Side-chain replacements in a minibinder against quercetin 2,3-dioxygenase

The target is a bacterial quercetin 2,3-dioxygenase.

Target sequence: MSKRYAKLGPGEGPNYDWENDHTFVKVSGQDTDGAYTLMEDNLKASFALGLHRHDTHAETFYFLEGAVDFYVDGDWHRCTPGTTMHVPPGVPHACRVADGAPARMLMIFQPSGFDGFLAELAKMTEADFADEAKMAELNARYDIVPMGPVPAHPEDRV

Starting binder: MLTEEEEYEEEKASMYRDLRRYLELRERSPGRPPSPEERRLRREIRRAPAAGAAIYFPIRLED

Modelled complex:
């Protein structure tokens, strides 16, 4: 008989330790009957996400450790611990760790689906990932619309 | 003359070509130290997330 709740301690749950971050699924889409996915992301010093959008789901970030420079809808924000960033559907966004230093955040995806995307991505071989058409098809199925590089940050100008 | 969208699409294609070339070279010389070309390709590929060519990067590149 399955329990009517889910508890995951630190380091528990499906997780993916990749080149730029280590992501943990803490509440799955199955746990919530599709309502949302909750994830924890441990961002390495190299972490960046280029400009993109999602047309049918919202994302909410809660920052736990370190700082993240977050671009949303034309504006840059430095997100420090305790900050919430809510990104509605259709809104372009990008981010990178601040000052090349590691960070940690929670992410809520509404509705769910992103944990399925990560699971599919984790099954891909290096050759699959190197296939642009396969990545484009996967992104399209999960409503990931790439839009460009991380935008220029005012502090990068001298 | 390319538009901004065409330039971005070319940058993405270039990053995927670099990745495929890197994997080919690495496979041909397993266990050997990386060549100068392999090291150059790794540097280019590591720029893919910030360049928007690979929003998520599900592999690990070795040093």
């Amino acid at each position: 008989m399955s329990k009517r709740y889910a508890k995951l301690g630190p380091g528990e749950g499906p997780n993916y330790d990749w080149e730029n971050d280590h992501t943990f699924v803490k509440v799955s889409g199955q746990d919530t009957d599709g309502a949302y996915t909750l994830m924890e992301d441990n961002l390495k010093a190299s972490f960046a996400l280029g400009l993109h959008r999602h047309d049918t789901h919202a994302e909410t970030f809660y920052f736990l450790e370190g700082a993240v420079d977050f671009y949303v809808d034309g504006d840059w924000h430095r997100c420090t611990p305790g900050t919430t960033m809510h990104v509605p559907p259709g809104v372009p966004h990008a981010c990178r760790v601040a000052d090349g230093a590691p960070a940690r955040m929670l992410m809520i995806f509404q509705p769910s689906g992103f944990d399925g995307f990560l699971a599919e991505l984790a099954k891909m071989t290096e050759a699959d990932f190197a296939d642009e058409a396969k990545m484009a098809e996967l992104n399209a199925r999960y409503d990931i619309v790439p839009m460009g590089p991380v935008p220029a940050h005012p502090e990068d100008r001298v | 003359m390319l538009t901004e969208e065409e330039e971005y699409e070319e940058e993405k294609a270039s990053m995927y070509r670099d990745l495929r070339r890197y994997l080919e070279l690495r496979e041909r010389s397993p266990g050997r130290p990386p060549s100068p070309e392999e090291r150059r390709l790794r540097r280019e590929i590591r720029r893919a997330p910030a360049a928007g060519a690979a929003i998520y990067f599900p592999i690990r590149l070795e040093d």

All structures and binding effects described here are computed, not measured.

Step 1 applies Y8I+Y16W to the starting binder, our first reference. In its first helix, Tyr8 lies against target residues Pro146 to Gly148, hydrogen-bonding to the Gly148 backbone, and Tyr16 covers target residues Ala130 to Glu132 and Met135. Relative to the reference, the variant is predicted to bind far worse. No reliable pose emerges, so the cause is unclear.

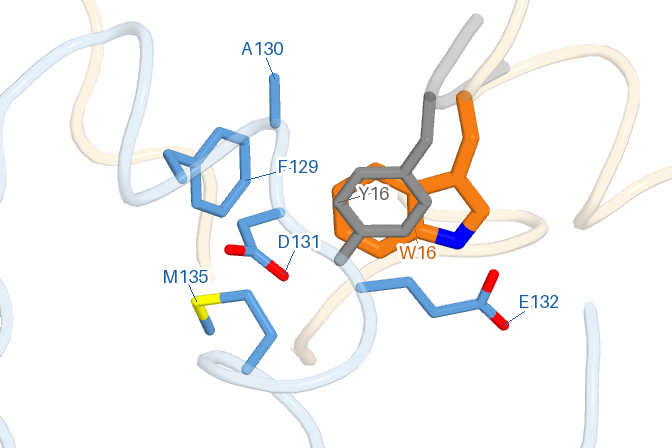
Y16W near target residues Phe129 to Glu132 and Met135, with the old side chain gray, the new one orange and the target blue. The close-ups each come from a single predicted structure, whose polar contacts are dashed; the text follows the consensus of the predictions, so the two can differ.

Step 2 is R20E+Y56D. Binder Arg20 hydrogen-bonds to the backbone of target Ala130, while Tyr56, in the binder's terminal loop, rests among the target's Leu49, Phe114, Phe117, Leu121 and Ile144. The predicted effect on affinity is strongly detrimental. Again there is no trustworthy pose, though glutamate cannot donate arginine's hydrogen bond, and aspartate should suit oily surroundings poorly.

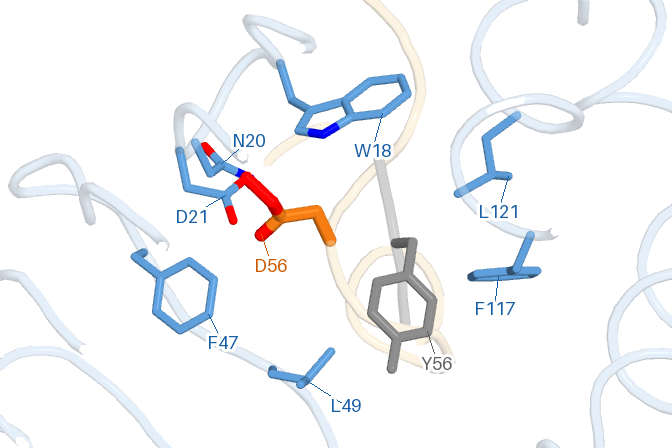
Y56D near the target's Trp18, Asp21, Leu49, Phe117 and Leu121.

Step 3 is E11M+R60K. Binder Glu11 has no steady contact, while Arg60 forms a salt bridge with target Asp17 and leans on Trp18. The replacements are predicted to stabilize the complex, and both enter the reference. Lys60 keeps those interactions and also packs against Asp17, Met11 finds no steady partner, and binder Phe57 gains a backbone hydrogen bond to target Glu19. The loop may sit better, but neither replacement can be credited alone.

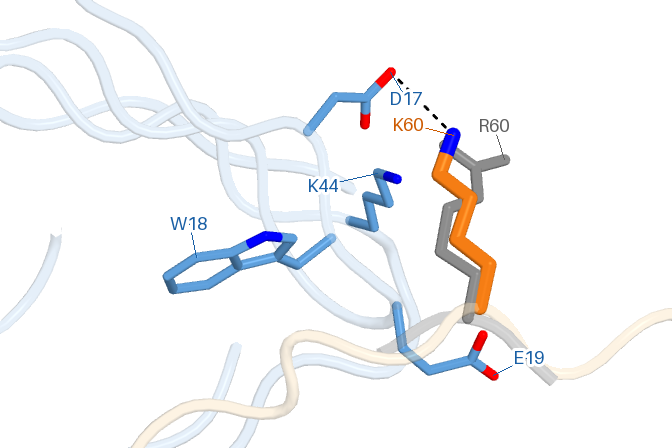
R60K beside the target's Asp17, Trp18, Glu19 and Lys44.

Step 4 is Y56H+L61D. Binder Tyr56 now touches the target's Trp18, Asp21, Phe114 and Leu118, and Leu61 lies against target Glu19, bonding to it through the backbone. Compared with the reference, the modelled binding is much weaker. His56 hydrogen-bonds to Asp21 but leaves Phe114. Asp61 gives up leucine's contacts and puts a negative charge beside Glu19, a plausible source of repulsion.

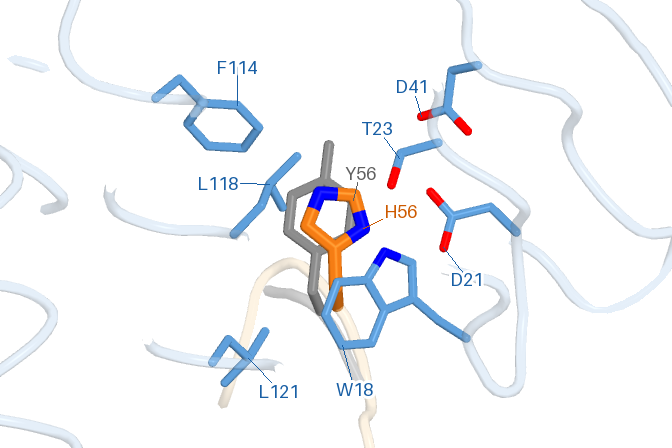
Y56H near the target's Trp18, Asp21, Phe114 and Leu118.

Step 5 is Y16W+I59M. Binder Tyr16 covers the patch around target Ala130, and Ile59 touches the target's Glu126 and Phe129. This variant is expected to bind worse than the reference. Trp16 trades target Asp131 for Phe129, while Met59 keeps its neighbors and gains a backbone bond to target Glu19 as binder Phe57 loses one. These exchanges do not clearly explain the decline.

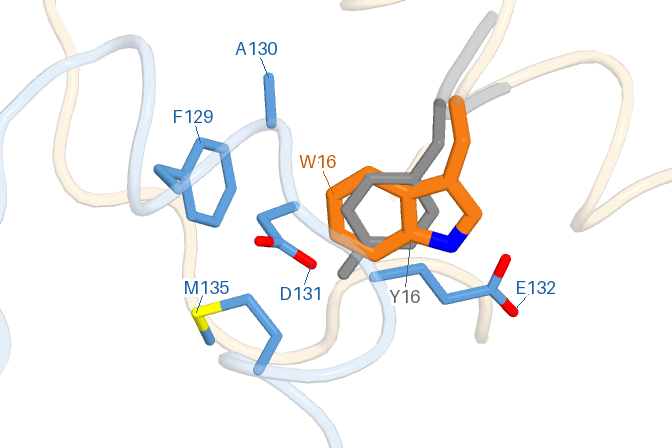
Y16W against target residues Phe129 to Glu132 and Met135.

Step 6 is I55F+P58D. Binder Ile55 contacts the target's Leu49, His52 and Ile144, and Pro58 sits against its Trp18 and Phe129. The expected effect on affinity is severely detrimental. Phe55 keeps the same partners. Asp58 hydrogen-bonds to the target's Glu19 and Asn20, but leaves Phe129 and approaches the like-charged Asp21. The new bonds may not repay that repulsion and the loss of proline's rigidity.

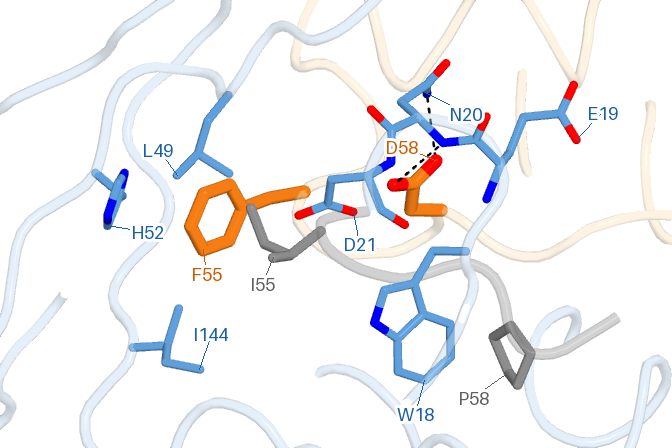
P58D and I55F, with the old binder laid onto the new pose, near target residues Trp18 to Asp21, Leu49, His52 and Ile144.

Step 7 is A51E+Y56S. Binder Ala51 grazes the target's Gly148 and Pro149, and Tyr56 touches its Trp18, Asp21, Phe114 and Leu118. The complex is predicted to be about as stable as before, and the reference stays. Glu51 remains peripheral. Ser56 retains only Trp18, while binder Ile55 reaches Phe114, perhaps compensating. A ring at position 56 thus seems dispensable, at least in this pairing.

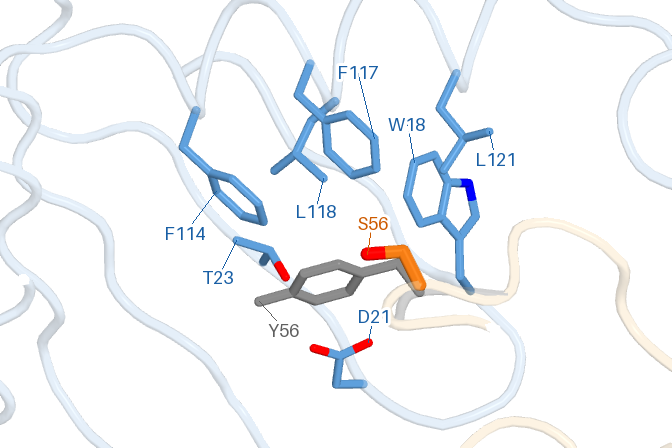
Y56S near the target's Trp18, Asp21, Phe114 and Leu118.

Step 8 is P49R+I55F. Pro49, in the binder's second helix, makes a backbone hydrogen bond with target Gly50, and Ile55 touches the target's Leu49, His52 and Ile144. Predicted binding is stronger than the reference's, so both are carried forward. Arg49 instead hydrogen-bonds to target Asn20 and the Ala48 backbone. Phe55 adds the target's Phe114 and Phe117, suggesting that its ring fills this hydrophobic pocket more fully. That also points to Asp58 as the likelier problem in step 6.

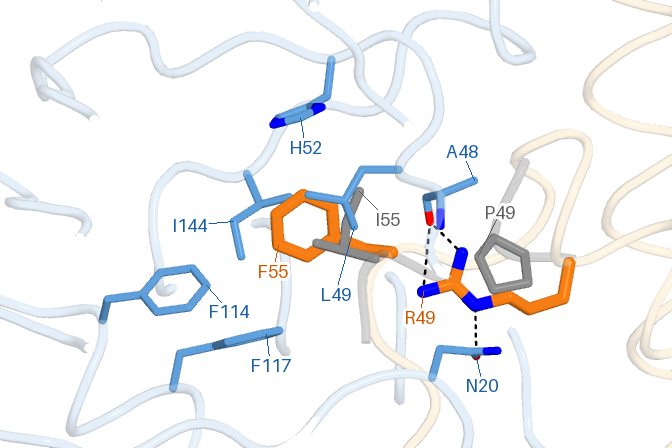
I55F and P49R among the target's Asn20, Ala48, Leu49, His52, Phe114, Phe117 and Ile144.

Step 9 is T3S+R39K, at binder positions with no lasting target contact. Relative to the reference, the variant is predicted to bind about the same, and is not kept. Both new side chains resemble the old ones and likewise find no partner.

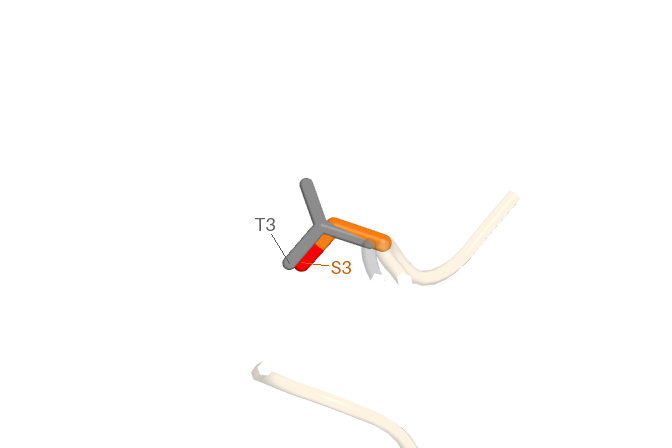
T3S, with no target residue close enough to draw.

Step 10 is Y8Q+G52T. Binder Tyr8 lies along target residues Pro146 to Pro149, and Gly52 brushes the target's Gly50 and Gly148 to Val150. The computed effect on affinity is highly detrimental. Gln8 only skims the target, Thr52 has no steady contact, and binder Ala51 loses its backbone bond to target Val150. This stretch may need a flat ring against it, the room glycine leaves, or both.

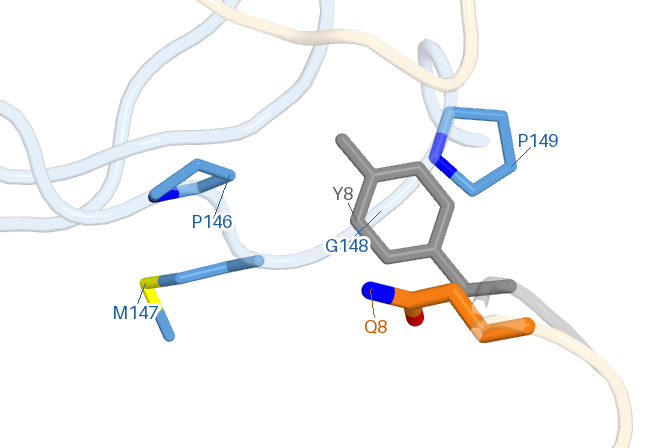
Y8Q beside target residues Pro146 to Pro149.

Step 11 is F55I+L61F. Binder Phe55 fills the pocket of the target's Leu49, His52, Phe114, Phe117 and Ile144, and Leu61 rests on target Glu19. The pair is predicted to destabilize the complex and is dropped. Ile55 touches only the target's His52 and Pro146, and Phe61 keeps the backbone bond to Glu19 without the packing. Either loss could be responsible.

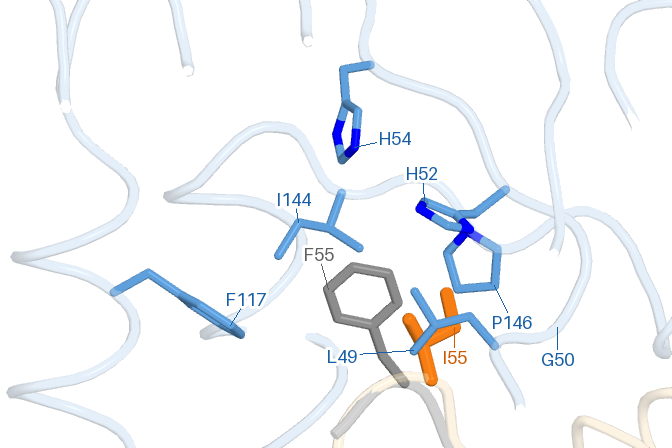
F55I near the target's Leu49, His52, Phe117, Ile144 and Pro146.

Step 12 is Y16F+F55E. Binder Tyr16 touches the target's Ala130, Glu132 and Met135, and Phe55 occupies its pocket. Against the reference, expected binding is weaker. Phe16 keeps those contacts and adds target Phe129, whereas Glu55 reaches only the target's Ile144 and Pro146. Putting a charge in place of the pocket's ring is the likelier cost.

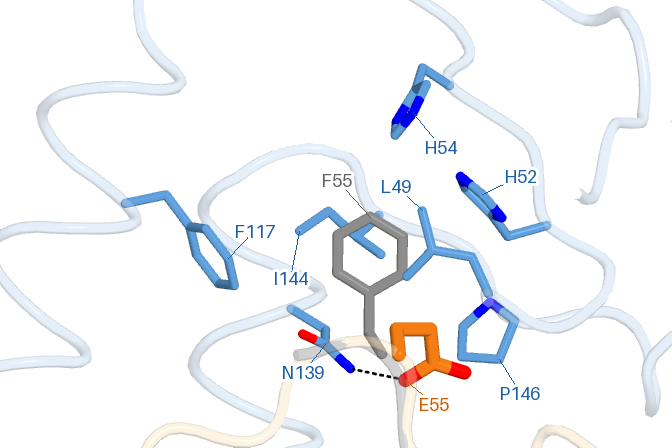
F55E near the target's Leu49, His52, Phe117, Ile144 and Pro146.

Step 13 is Y16D+L23F. Binder Tyr16 spans the target's Ala130, Glu132 and Met135, and Leu23 meets target Glu126. The variant is predicted to bind far worse than the reference. Phe23 still meets Glu126, but binder Arg26 loses its salt bridge to that residue, and Asp16 hardly reaches the target. A short acid seems ill suited to covering a patch that contains acids itself.

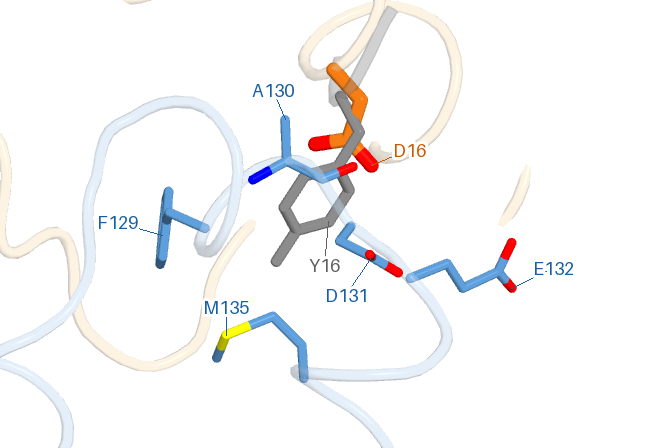
Y16D near target residues Phe129 to Glu132 and Met135.

Step 14 is F55L+L61I, again changing the binder's pocket ring and the leucine against target Glu19. The predicted effect on affinity is detrimental. Leu55 touches the target's Leu49, Gly50, His52 and Pro146 but misses Phe114, Phe117 and Ile144, and Ile61 keeps only the backbone bond. As in step 11, hydrophobicity alone appears insufficient without the right shape.

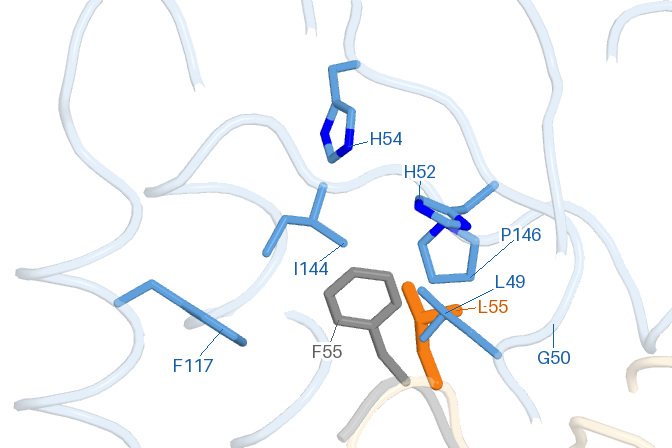
F55L near the target's Leu49, Gly50, His52, Phe117, Ile144 and Pro146.

Step 15 is Y16I+R20W. Binder Tyr16 and Arg20 both lie against target Ala130, with Arg20 bonded to its backbone. The replacements are expected to destabilize the complex greatly. Ile16 no longer reaches target Met135, and Trp20 packs against the target's Ala127 and Ala130 without the hydrogen bond. Added bulk apparently cannot make up for those losses.

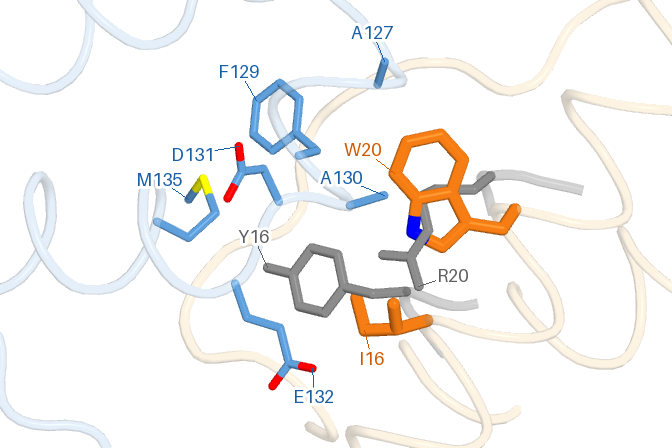
Y16I and R20W near the target's Ala127, Phe129 to Glu132 and Met135.

Step 16 is A54V+F57V. Binder Ala54 has no steady contact, while Phe57 touches the target's Glu19 and Phe129 and shares a backbone bond with Glu19. Modelled binding is stronger than the reference's, and both are adopted. Val54 has no steady partner and Val57 retains only Phe129, but binder Tyr56 gains hydrogen bonds to the target's Trp18 and Asp21 while leaving Phe114 and Leu118. The branched valines may favor a better loop shape, though the contacts do not settle this.

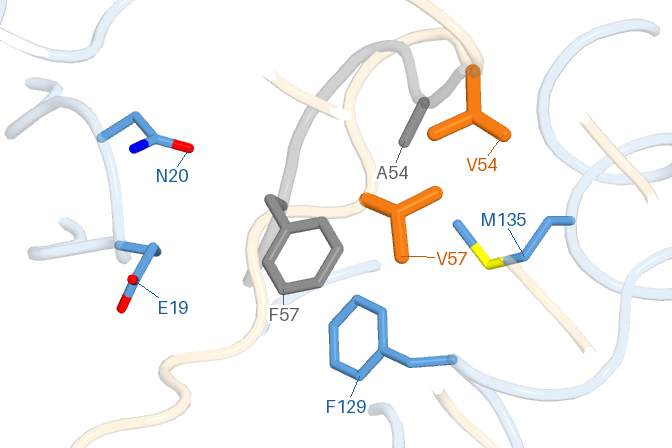
F57V and A54V near the target's Glu19, Asn20, Phe129 and Met135.

Step 17 is E24A+R28A, at positions in the binder's first helix that have no steady target contact. Relative to the reference, the variant is expected to bind about the same, and is not kept. Neither alanine engages the target, suggesting that the removed charges matter little to the interface.

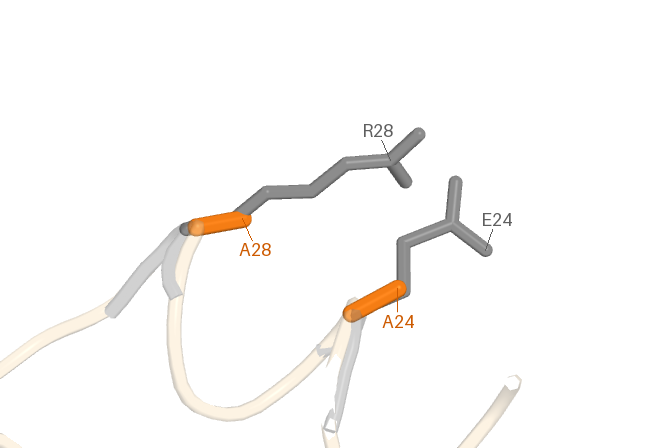
E24A and R28A, with no target residue near enough to show.

The best design is the one from step 16, carrying E11M+P49R+A54V+I55F+F57V+R60K. It is predicted to bind far better than the starting binder, with a confidently modelled interface.

Final binder: MLTEEEEYEEMKASMYRDLRRYLELRERSPGRPPSPEERRLRREIRRARAAGAVFYVPIKLED

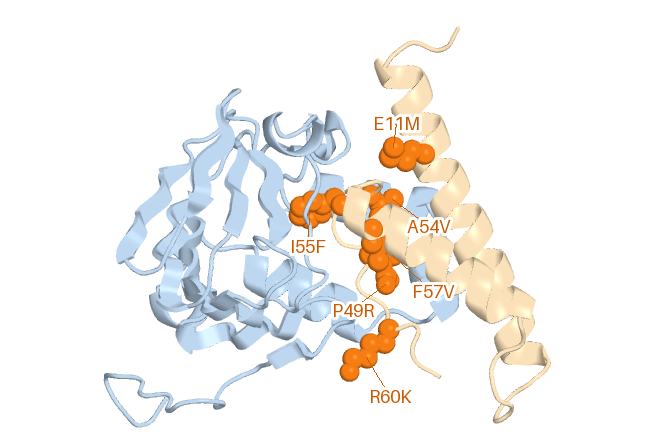
The final complex, with the target pale blue, the binder pale orange and side chains that differ from the start as orange spheres.

The predictions favor a binder that engages this target with both a helix and a loop, although paired replacements leave individual contributions uncertain. On the helix, they favor Tyr8 along target Pro146 to Pro149, a tyrosine-sized ring at 16 over target Ala130 and Met135, and Arg20 bonded to the Ala130 backbone. In the loop, they favor Phe55 in the pocket of the target's Leu49, His52, Phe117 and Ile144, Val57 and Pro58 against its Phe129, a positive side chain at 60 beside its Asp17, and Leu61 at its Glu19. Position 56 can hold a hydrogen-bonding tyrosine but seems to tolerate serine, and the replacements at 3, 24, 28 and 39 make little difference.

The predictions disfavor smaller, nonaromatic side chains at 8, 16 and 55, and acids at binder positions 16, 20, 55, 56, 58 and 61, where they would face hydrophobic surfaces, backbone carbonyls or the target's own negative charges.